# Side-chain edits in a minibinder against a helix-turn-helix regulator

The target is a helix-turn-helix transcriptional regulator from Actinomycetes.

Target sequence: MPGGTKSAPGPLTKAMTAIMRERMGRDGITKTALAAAVGISRPQVQKILTDQKRIDIEQMDEIFWALGLDARAEFLKAEAQTSDRHAEPSWKITPL

Starting binder: LKKVSRKILEKALEALDDIEKNSDKDGKEFISLLKEAIRKALENGGDAEILRKYTREVVRKYGKKVENNSEILRVVFYLMRPGQGYKIEKLQ

The two are predicted to dock like this:
């Protein structure tokens, strides 16, 4: 069997999905409601939120938008929580 | 914001040039395409929806190859919603 098994979500992605789950819990947003809002199935939402499926960048942005979150700001939080796993940034982008 | 200023778009190009120098083959290719999206917006007066449209197309087609590159992703998330305004600064 290949060592080329599709990679599991990395620490940065896991930090992002944790933020999604936290907001959903805070606001009582169901997986069914989120699925409807972003146009994917509830089983797919379940897989994404439990880190069973890699989420693409566009889906990340759309899910954050549906949750009332700014993906740009949440990415900075996720990056800070996992900073020991990334190259040092050469540029800083902050909301105005 | 319906338009992103030329100054901001030029700083994004500068940031991408800098990131590109230290990127692997996939990152360099992705950055090349992102720069094209920014230039398209510049040709159209900094129209935020044009920038968003072309950026999301690049992300849809090629984003998997850079999904673990935090420096690229930082710029990408800005470019995918450019009408909300951001400050871009080079770090020492």
């Amino acid at each position: 069997m290949p060592g080329g098994t599709k990679s599991a979500p990395g620490p940065l992605t896991k930090a992002m999905t944790a933020i999604m789950r936290e907001r959903m819990g805070r606001d009582g947003i169901t997986k069914t409601a989120l699925a409807a809002a972003v146009g994917i199935s509830r089983p797919q939402v379940q897989k994404i939120l439990t880190d069973q499926k890699r989420i693409d960048i566009e889906q990340m942005d759309e899910i954050f938008w549906a949750l009332g979150l700014d993906a740009r700001a949440e990415f900075l939080k996720a990056e800070a929580q996992t900073s020991d796993r990334h190259a040092e940034p050469s540029w800083k982008i902050t909301p105005l | 914001l319906k338009k992103v200023s030329r100054k901001i778009l030029e700083k994004a190009l500068e940031a991408l040039d800098d990131i590109e120098k230290n990127s692997d083959k996939d990152g360099k290719e992705f950055i090349s395409l992102l720069k094209e999206a920014i230039r398209k917006a510049l040709e159209n007066g900094g129209d935020a929806e044009i920038l968003r449209k072309y950026t999301r197309e690049v992300v849809r087609k090629y984003g998997k190859k850079v999904e673990n590159n935090s420096e690229i992703l930082r710029v990408v998330f800005y470019l995918m919603r450019p009408g909300q305004g951001y400050k871009i600064e080079k770090l020492q």

All structures and binding outcomes described here are computed, and none has been tested by experiment.

## Helix 4 and the strand beyond it

The first variant makes the binder edit Arg74→Glu. In the parent, meaning the best design so far, this helix 4 arginine lies against target Phe75, Leu76 and Pro89, forms a salt bridge with Glu79 and hydrogen-bonds to the Trp91 backbone. The edit is predicted to loosen the binder's hold, and no reliable pose emerges. A likely reason is that glutamate faces Glu79 with a like charge and cannot donate the hydrogen bond.

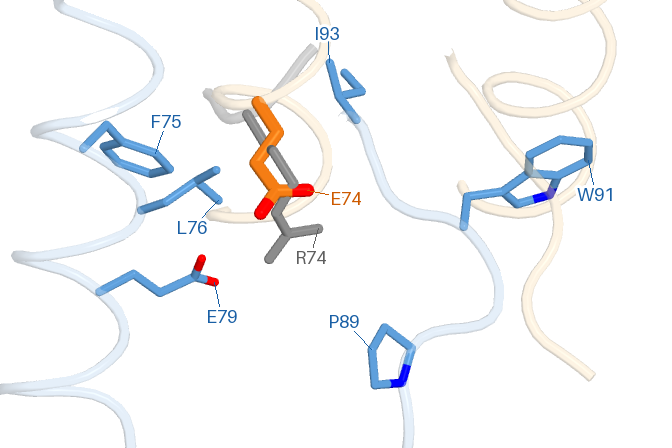
Arg74→Glu near target Phe75, Glu79 and Trp91, with the old side chain in gray, the new one in orange and target residues in blue. Dashes in these pictures mark polar contacts in a single prediction; the description keeps to bonds found in a majority of the models.

Consider next Tyr78→Leu + Gly85→Ala. Binder Tyr78 rests on target Ile93, while Gly85, in the following loop, only grazes Arg72, Pro95 and Leu96. The pair hurts predicted binding and leaves the placement uncertain. Leucine may cover Ile93 less well than an aromatic ring, though neither edit is isolated.

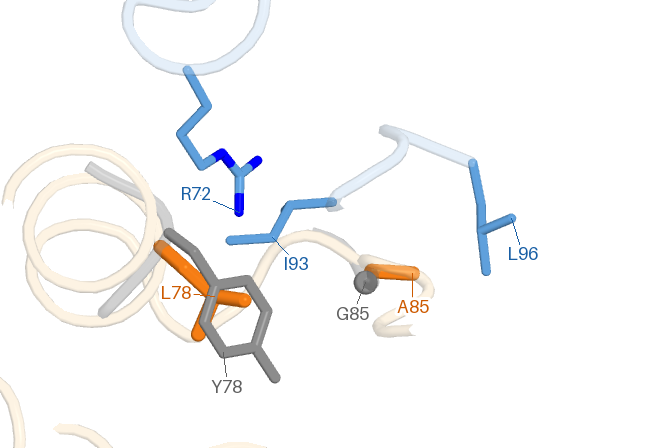
Tyr78→Leu + Gly85→Ala near target Arg72, Ile93 and Leu96.

Arg81→Asp + Gly85→Ser changes that glycine together with a loop arginine, which touches target Trp65, pairs with Asp61 and makes a backbone hydrogen bond to Arg72. The predicted effect is unfavorable, with no dependable model of the complex. Repulsion between the new aspartate and Asp61 is plausible, but the serine may contribute.

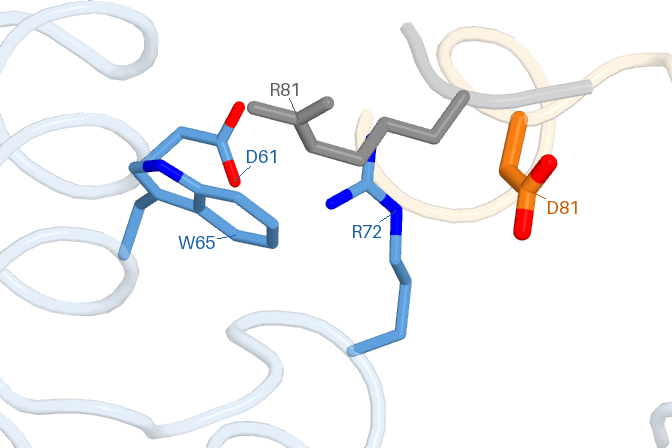
Arg81→Asp near target Asp61, Trp65 and Arg72.

Phe77→Gln replaces a helix 4 ring nestled among target Met16, Ile57, Asp61, Ala71, Arg72 and Phe75. The predicted hold is much looser, and the binder has no trustworthy pose. A polar amide is probably a poor filling for this largely nonpolar pocket.

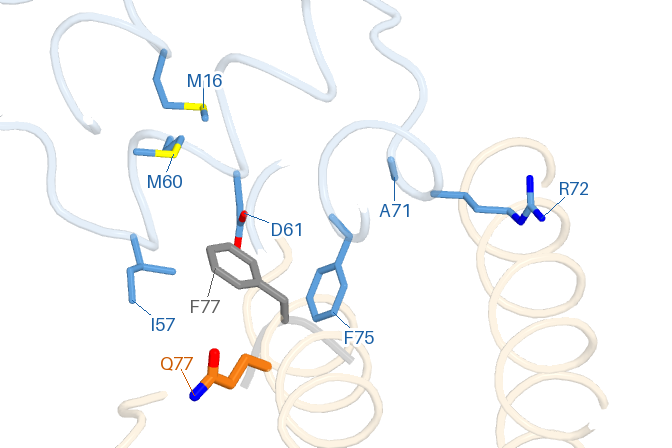
Phe77→Gln among target Met16, Ile57, Ala71 and Phe75.

Tyr86→Arg alters the binder's strand, where the tyrosine hydrogen-bonds to target Asp70 and contacts Arg72, Ile93, Thr94 and Pro95. The edit harms predicted binding, and the pose becomes uncertain. Arginine gives up the ring's flat surface and may bring positive charge too near Arg72. The parent remains the starting design.

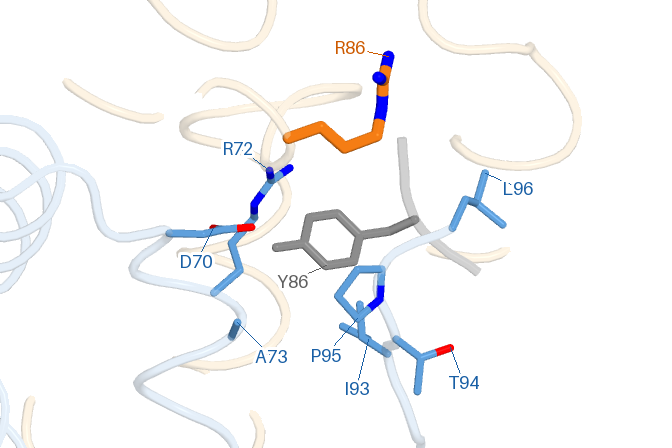
Tyr86→Arg, laid onto the parent's pose, near target Asp70, Arg72, Ile93 and Pro95.

## Around target Trp91, Ile93 and Asp61

Lys11→Val changes a helix 1 residue that just brushes target Trp91. It has essentially no predicted effect and is not kept. The valine makes no lasting contact, while binder Glu14 and Asp18 leave Trp91 and binder Ile19, Arg74 and Val75 take up contact with it. These exchanges may roughly cancel.

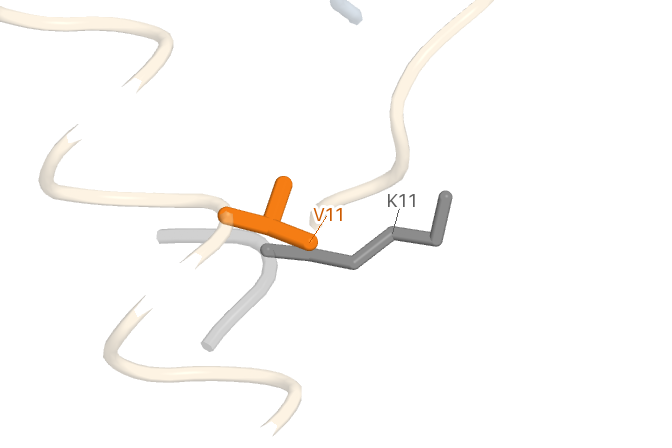
Lys11→Val, with no target residue close enough to be drawn.

Glu71→Arg + Arg81→Leu edits two charged binder residues. Glu71 touches target Pro89 and hydrogen-bonds to Ser90, and Arg81 sits against Asp61 and Trp65. The modelled grip is far weaker than the parent's, with no reliable pose. Leucine cannot form the salt bridge to Asp61, and arginine cannot accept a hydrogen bond as glutamate does, so either edit could be responsible.

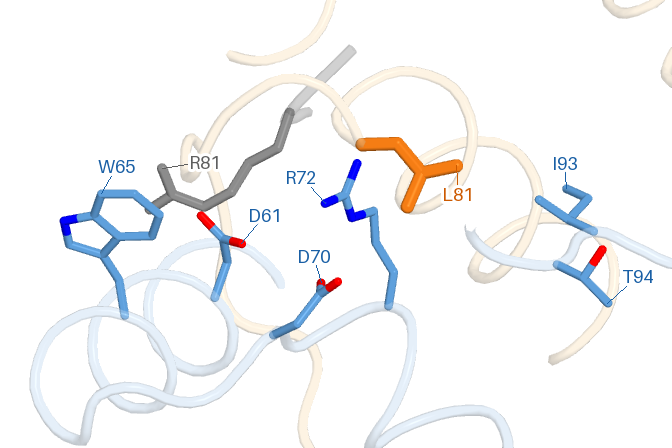
Arg81→Leu, laid onto the parent's pose, near target Asp61, Trp65 and Arg72.

Tyr78→Trp returns to the binder ring that rests on target Ile93. It helps predicted binding, and this variant becomes the parent. Tryptophan keeps the same partner, and its broader ring presumably covers more nonpolar surface. That reading also fits the earlier loss with the smaller leucine, although that edit came in a pair.

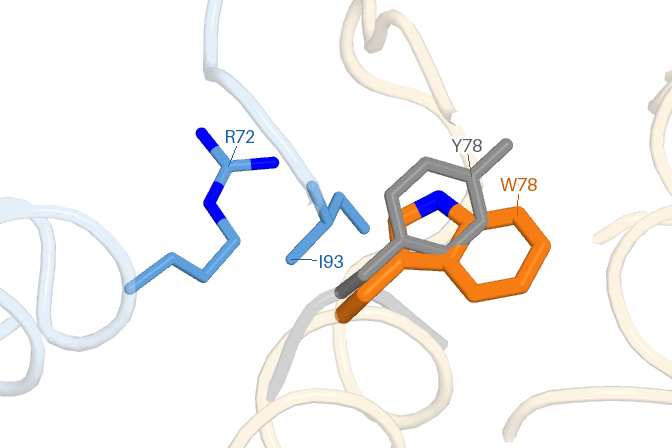
Tyr78→Trp beside target Arg72 and Ile93.

In the parent for Glu71→Gln + Arg81→Asp, binder Glu71 meets target Pro89 and the Ser90 backbone, and Arg81 still contacts Trp65 and pairs with Asp61. The prediction is strongly unfavorable and yields no credible placement. Every variant lacking Arg81 has fared worse, which suggests that its salt bridge matters, but each also carries a second edit.

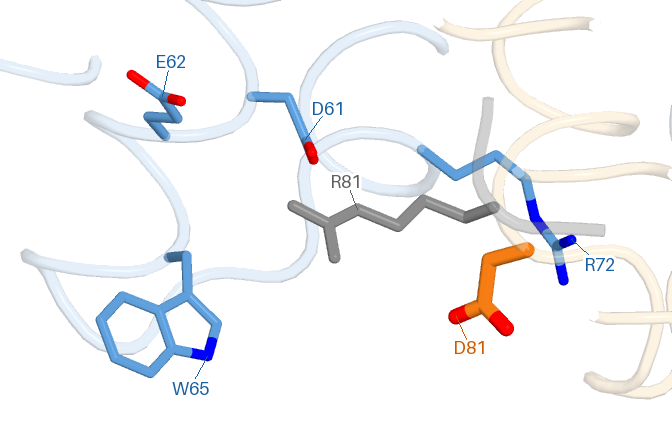
Arg81→Asp near target Asp61, Glu62, Trp65 and Arg72.

Val75→Leu lengthens a helix 4 side chain that has no stable target contact in the current parent. The predicted hold tightens, and the edit is carried forward. Leucine reaches target Ile93, probably because its extra carbon spans a gap that valine leaves open. Elsewhere, binder Tyr86 regains its hydrogen bond to Asp70 and Lys87 meets Leu96, while binder Ser70 slips off target Phe75.

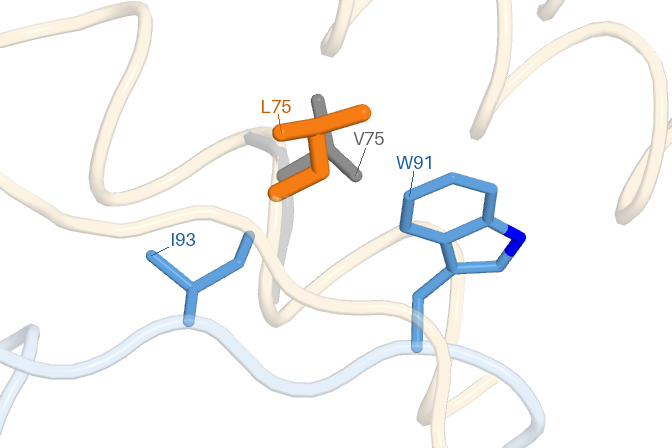
Val75→Leu near target Trp91 and Ile93.

## The helical contacts and the strand pairing

Consider Val59→Lys + Ser70→Tyr. Binder Val59, in helix 3, leans on target Ile57, and Ser70, in helix 4, lies against target Glu79 and His86. Together the edits severely damage predicted binding, leaving no well-defined complex. Lysine may put a charge against a nonpolar surface, and tyrosine may be too bulky for the serine's place. Their shares cannot be separated.

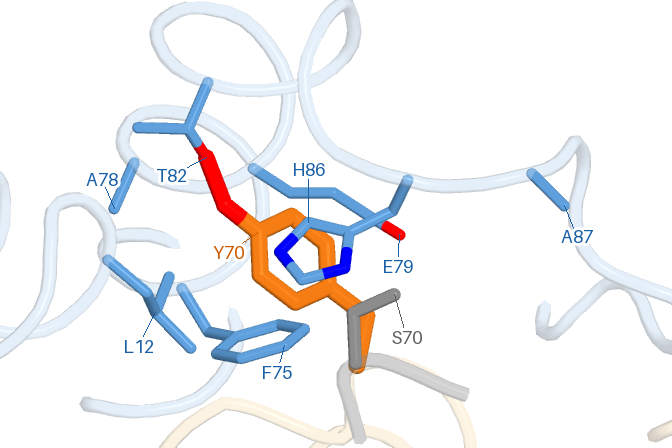
Ser70→Tyr near target Phe75, Glu79 and His86.

Glu14→Asp + Phe77→Pro shortens a binder residue touching target Trp91 and replaces the ring now enclosed by Ile57, Met60, Asp61, Ala71, Arg72 and Phe75. The computed effect is highly unfavorable, and the pose is again uncertain. Proline is the likelier cause, since it would vacate much of the pocket and disrupt the backbone hydrogen bonding of helix 4. The result with glutamine agrees, although Glu14→Asp is never tried alone.

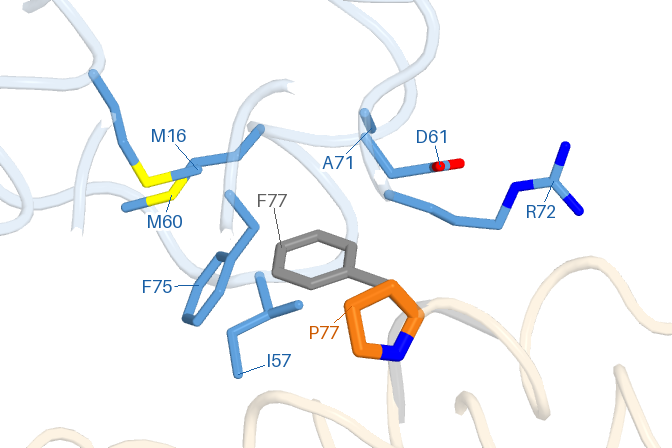
Phe77→Pro among target Ile57, Met60, Ala71 and Phe75.

Ala15→Val + Lys64→Arg enlarges a helix 1 residue touching target Trp91 and a helix 3 residue at the fringe of target Arg54. The pair is predicted to tighten the hold and enters the parent. Valine stays on Trp91, and the new arginine settles against Arg54 despite their like charges, while binder Glu71 loses its hydrogen bond to the Ser90 backbone. Fuller contact with Trp91 or stacking of the arginines could explain the gain, but neither is isolated.

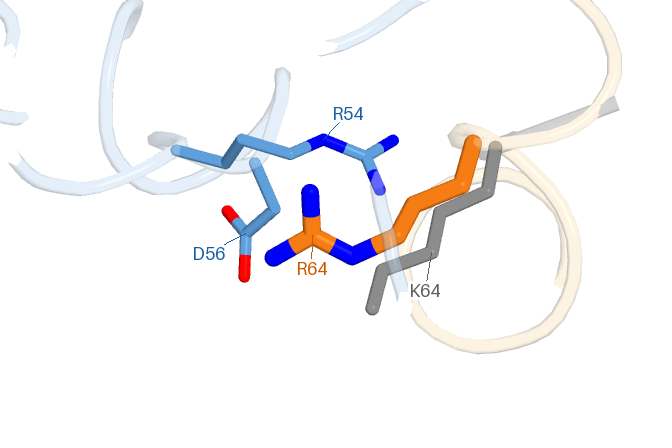
Lys64→Arg near target Arg54 and Asp56.

Ile88→Met changes a binder strand residue lying on target Ile93. It hurts predicted binding. Methionine still reaches Ile93, but binder Glu71 loses a hydrogen bond to Trp91 and Met80 parts from Ile57. The branched isoleucine, which suits a strand, may keep the interface in register better than a flexible chain does.

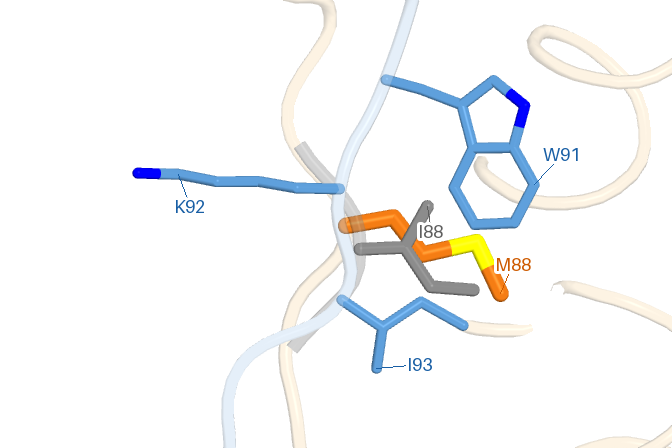
Ile88→Met near target Trp91, Lys92 and Ile93.

Arg56→Leu + Gly85→Ala replaces a helix 3 arginine that forms salt bridges with target Glu58, Asp61 and Glu62, and the glycine whose backbone now hydrogen-bonds to that of Leu96. The predicted effect is favorable, and both edits are kept. Leucine gives up the salt bridges but stays against Glu58, which binder Arg60 now also lies along. Alanine retains the backbone bond and adds contact with Leu96. The added nonpolar contact may outweigh exposed ion pairs, but neither edit can take the credit, and Gly85→Ala also appeared in a variant that fared worse.

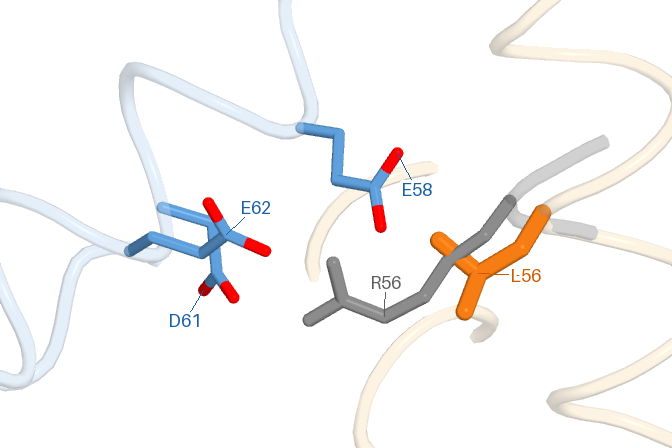
Arg56→Leu near target Glu58, Asp61 and Glu62.

## The N-terminal segment and helix 3

Ile8→Glu edits a helix 1 position with no persistent target contact. The predicted hold is looser. Glutamate makes no steady contact either, so the interface does not explain the loss. The isoleucine may support the binder's own fold.

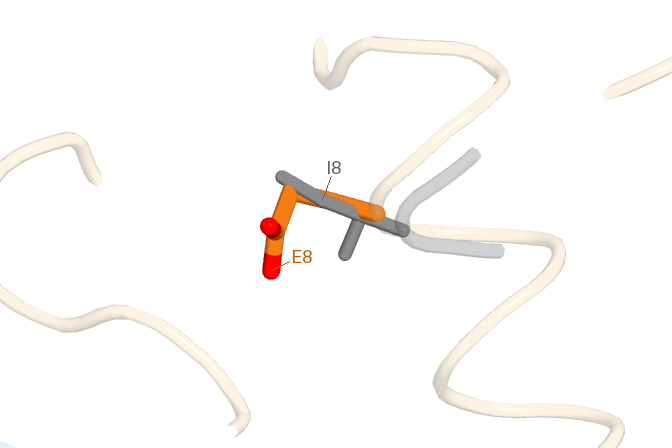
Ile8→Glu, with no target residue within drawing range.

Ser5→Asp concerns a loop residue near the binder's N terminus that does not regularly meet the target. Predicted binding is about unchanged, and the parent stands. Aspartate also stays clear of the target, so its charge probably matters little.

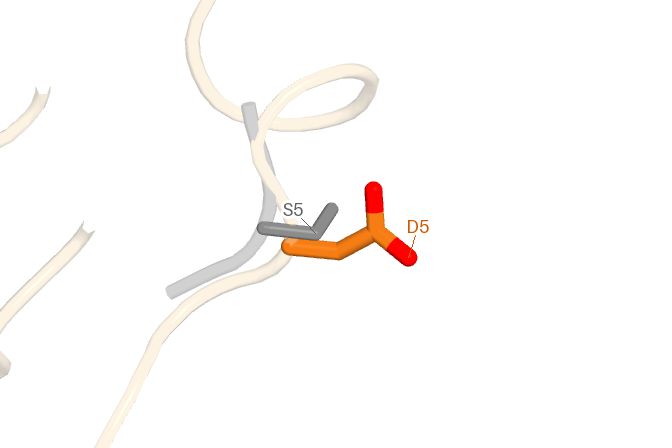
Ser5→Asp, with no target residue near enough to show.

Tyr62→Lys replaces a helix 3 ring that has no lasting contact with the target. The prediction is essentially neutral, and the edit is not adopted. Lysine finds no target partner, which may be why so large a chemical change is tolerated.

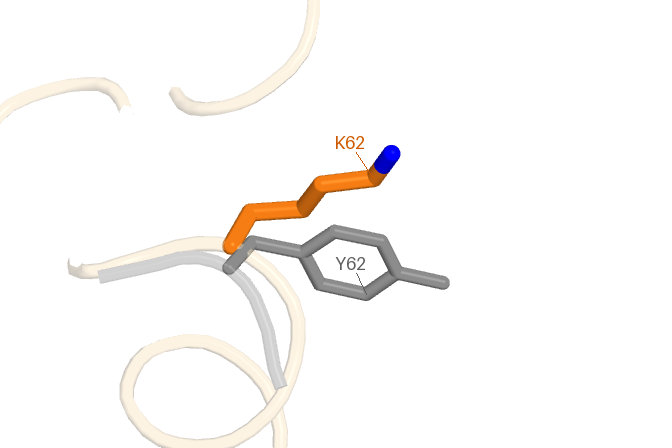
Tyr62→Lys, with no target residue close enough to appear.

## The resulting interface

The best design overall carries Ala15→Val + Arg56→Leu + Lys64→Arg + Val75→Leu + Tyr78→Trp + Gly85→Ala. Its predicted binding is far better than that of the starting design, and its interface is modelled with confidence.

Final binder: LKKVSRKILEKALEVLDDIEKNSDKDGKEFISLLKEAIRKALENGGDAEILRKYTLEVVRKYGRKVENNSEILRLVFWLMRPGQAYKIEKLQ

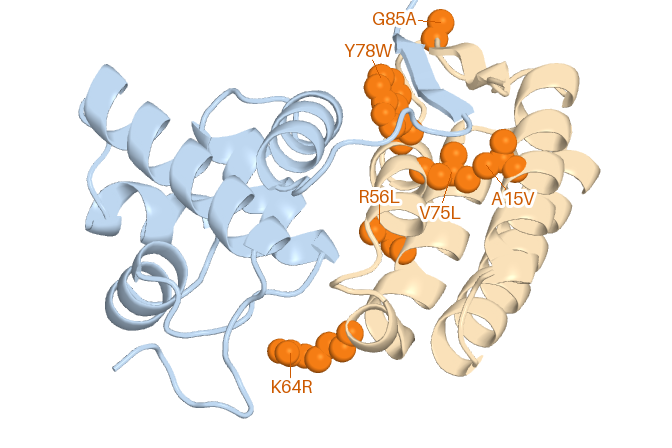
The whole final complex, with the target in pale blue, the binder in pale orange and the side chains that differ from the start as orange spheres.

The predictions favor a binder that fills the pocket around target Ile57, Met60, Ala71 and Phe75 with a large nonpolar ring. Binder Phe77 does this, with Val59, Leu73 and Met80 covering Ile57 nearby. They also favor generous nonpolar coverage of the target's C-terminal strand. In the final model, binder Trp78 spans Arg72, Ile93 and Pro95, Tyr86 and the branched Ile88 rest on Ile93, and Val15, Ile19 and Leu75 gather around Trp91. Backbone hydrogen bonds from binder Ala85, Lys87, Glu89 and Leu91 run along the same stretch.

Charge appears to matter at particular sites. The predictions favor arginine at binder position 74, facing target Glu79, and probably at 81, facing Asp61, whereas the salt bridges of position 56 can be given up. On paired evidence alone, they also lean toward a small residue at binder position 70 and glutamate at 71.

The predictions argue against acids at binder positions 74 and 81, glutamine or proline at 77, arginine at 86, methionine at 88 and, less certainly, lysine at 59. Binder positions 5, 11 and 62 tolerate the edits tried, but position 8 is best left as isoleucine even though it makes no steady contact with the target.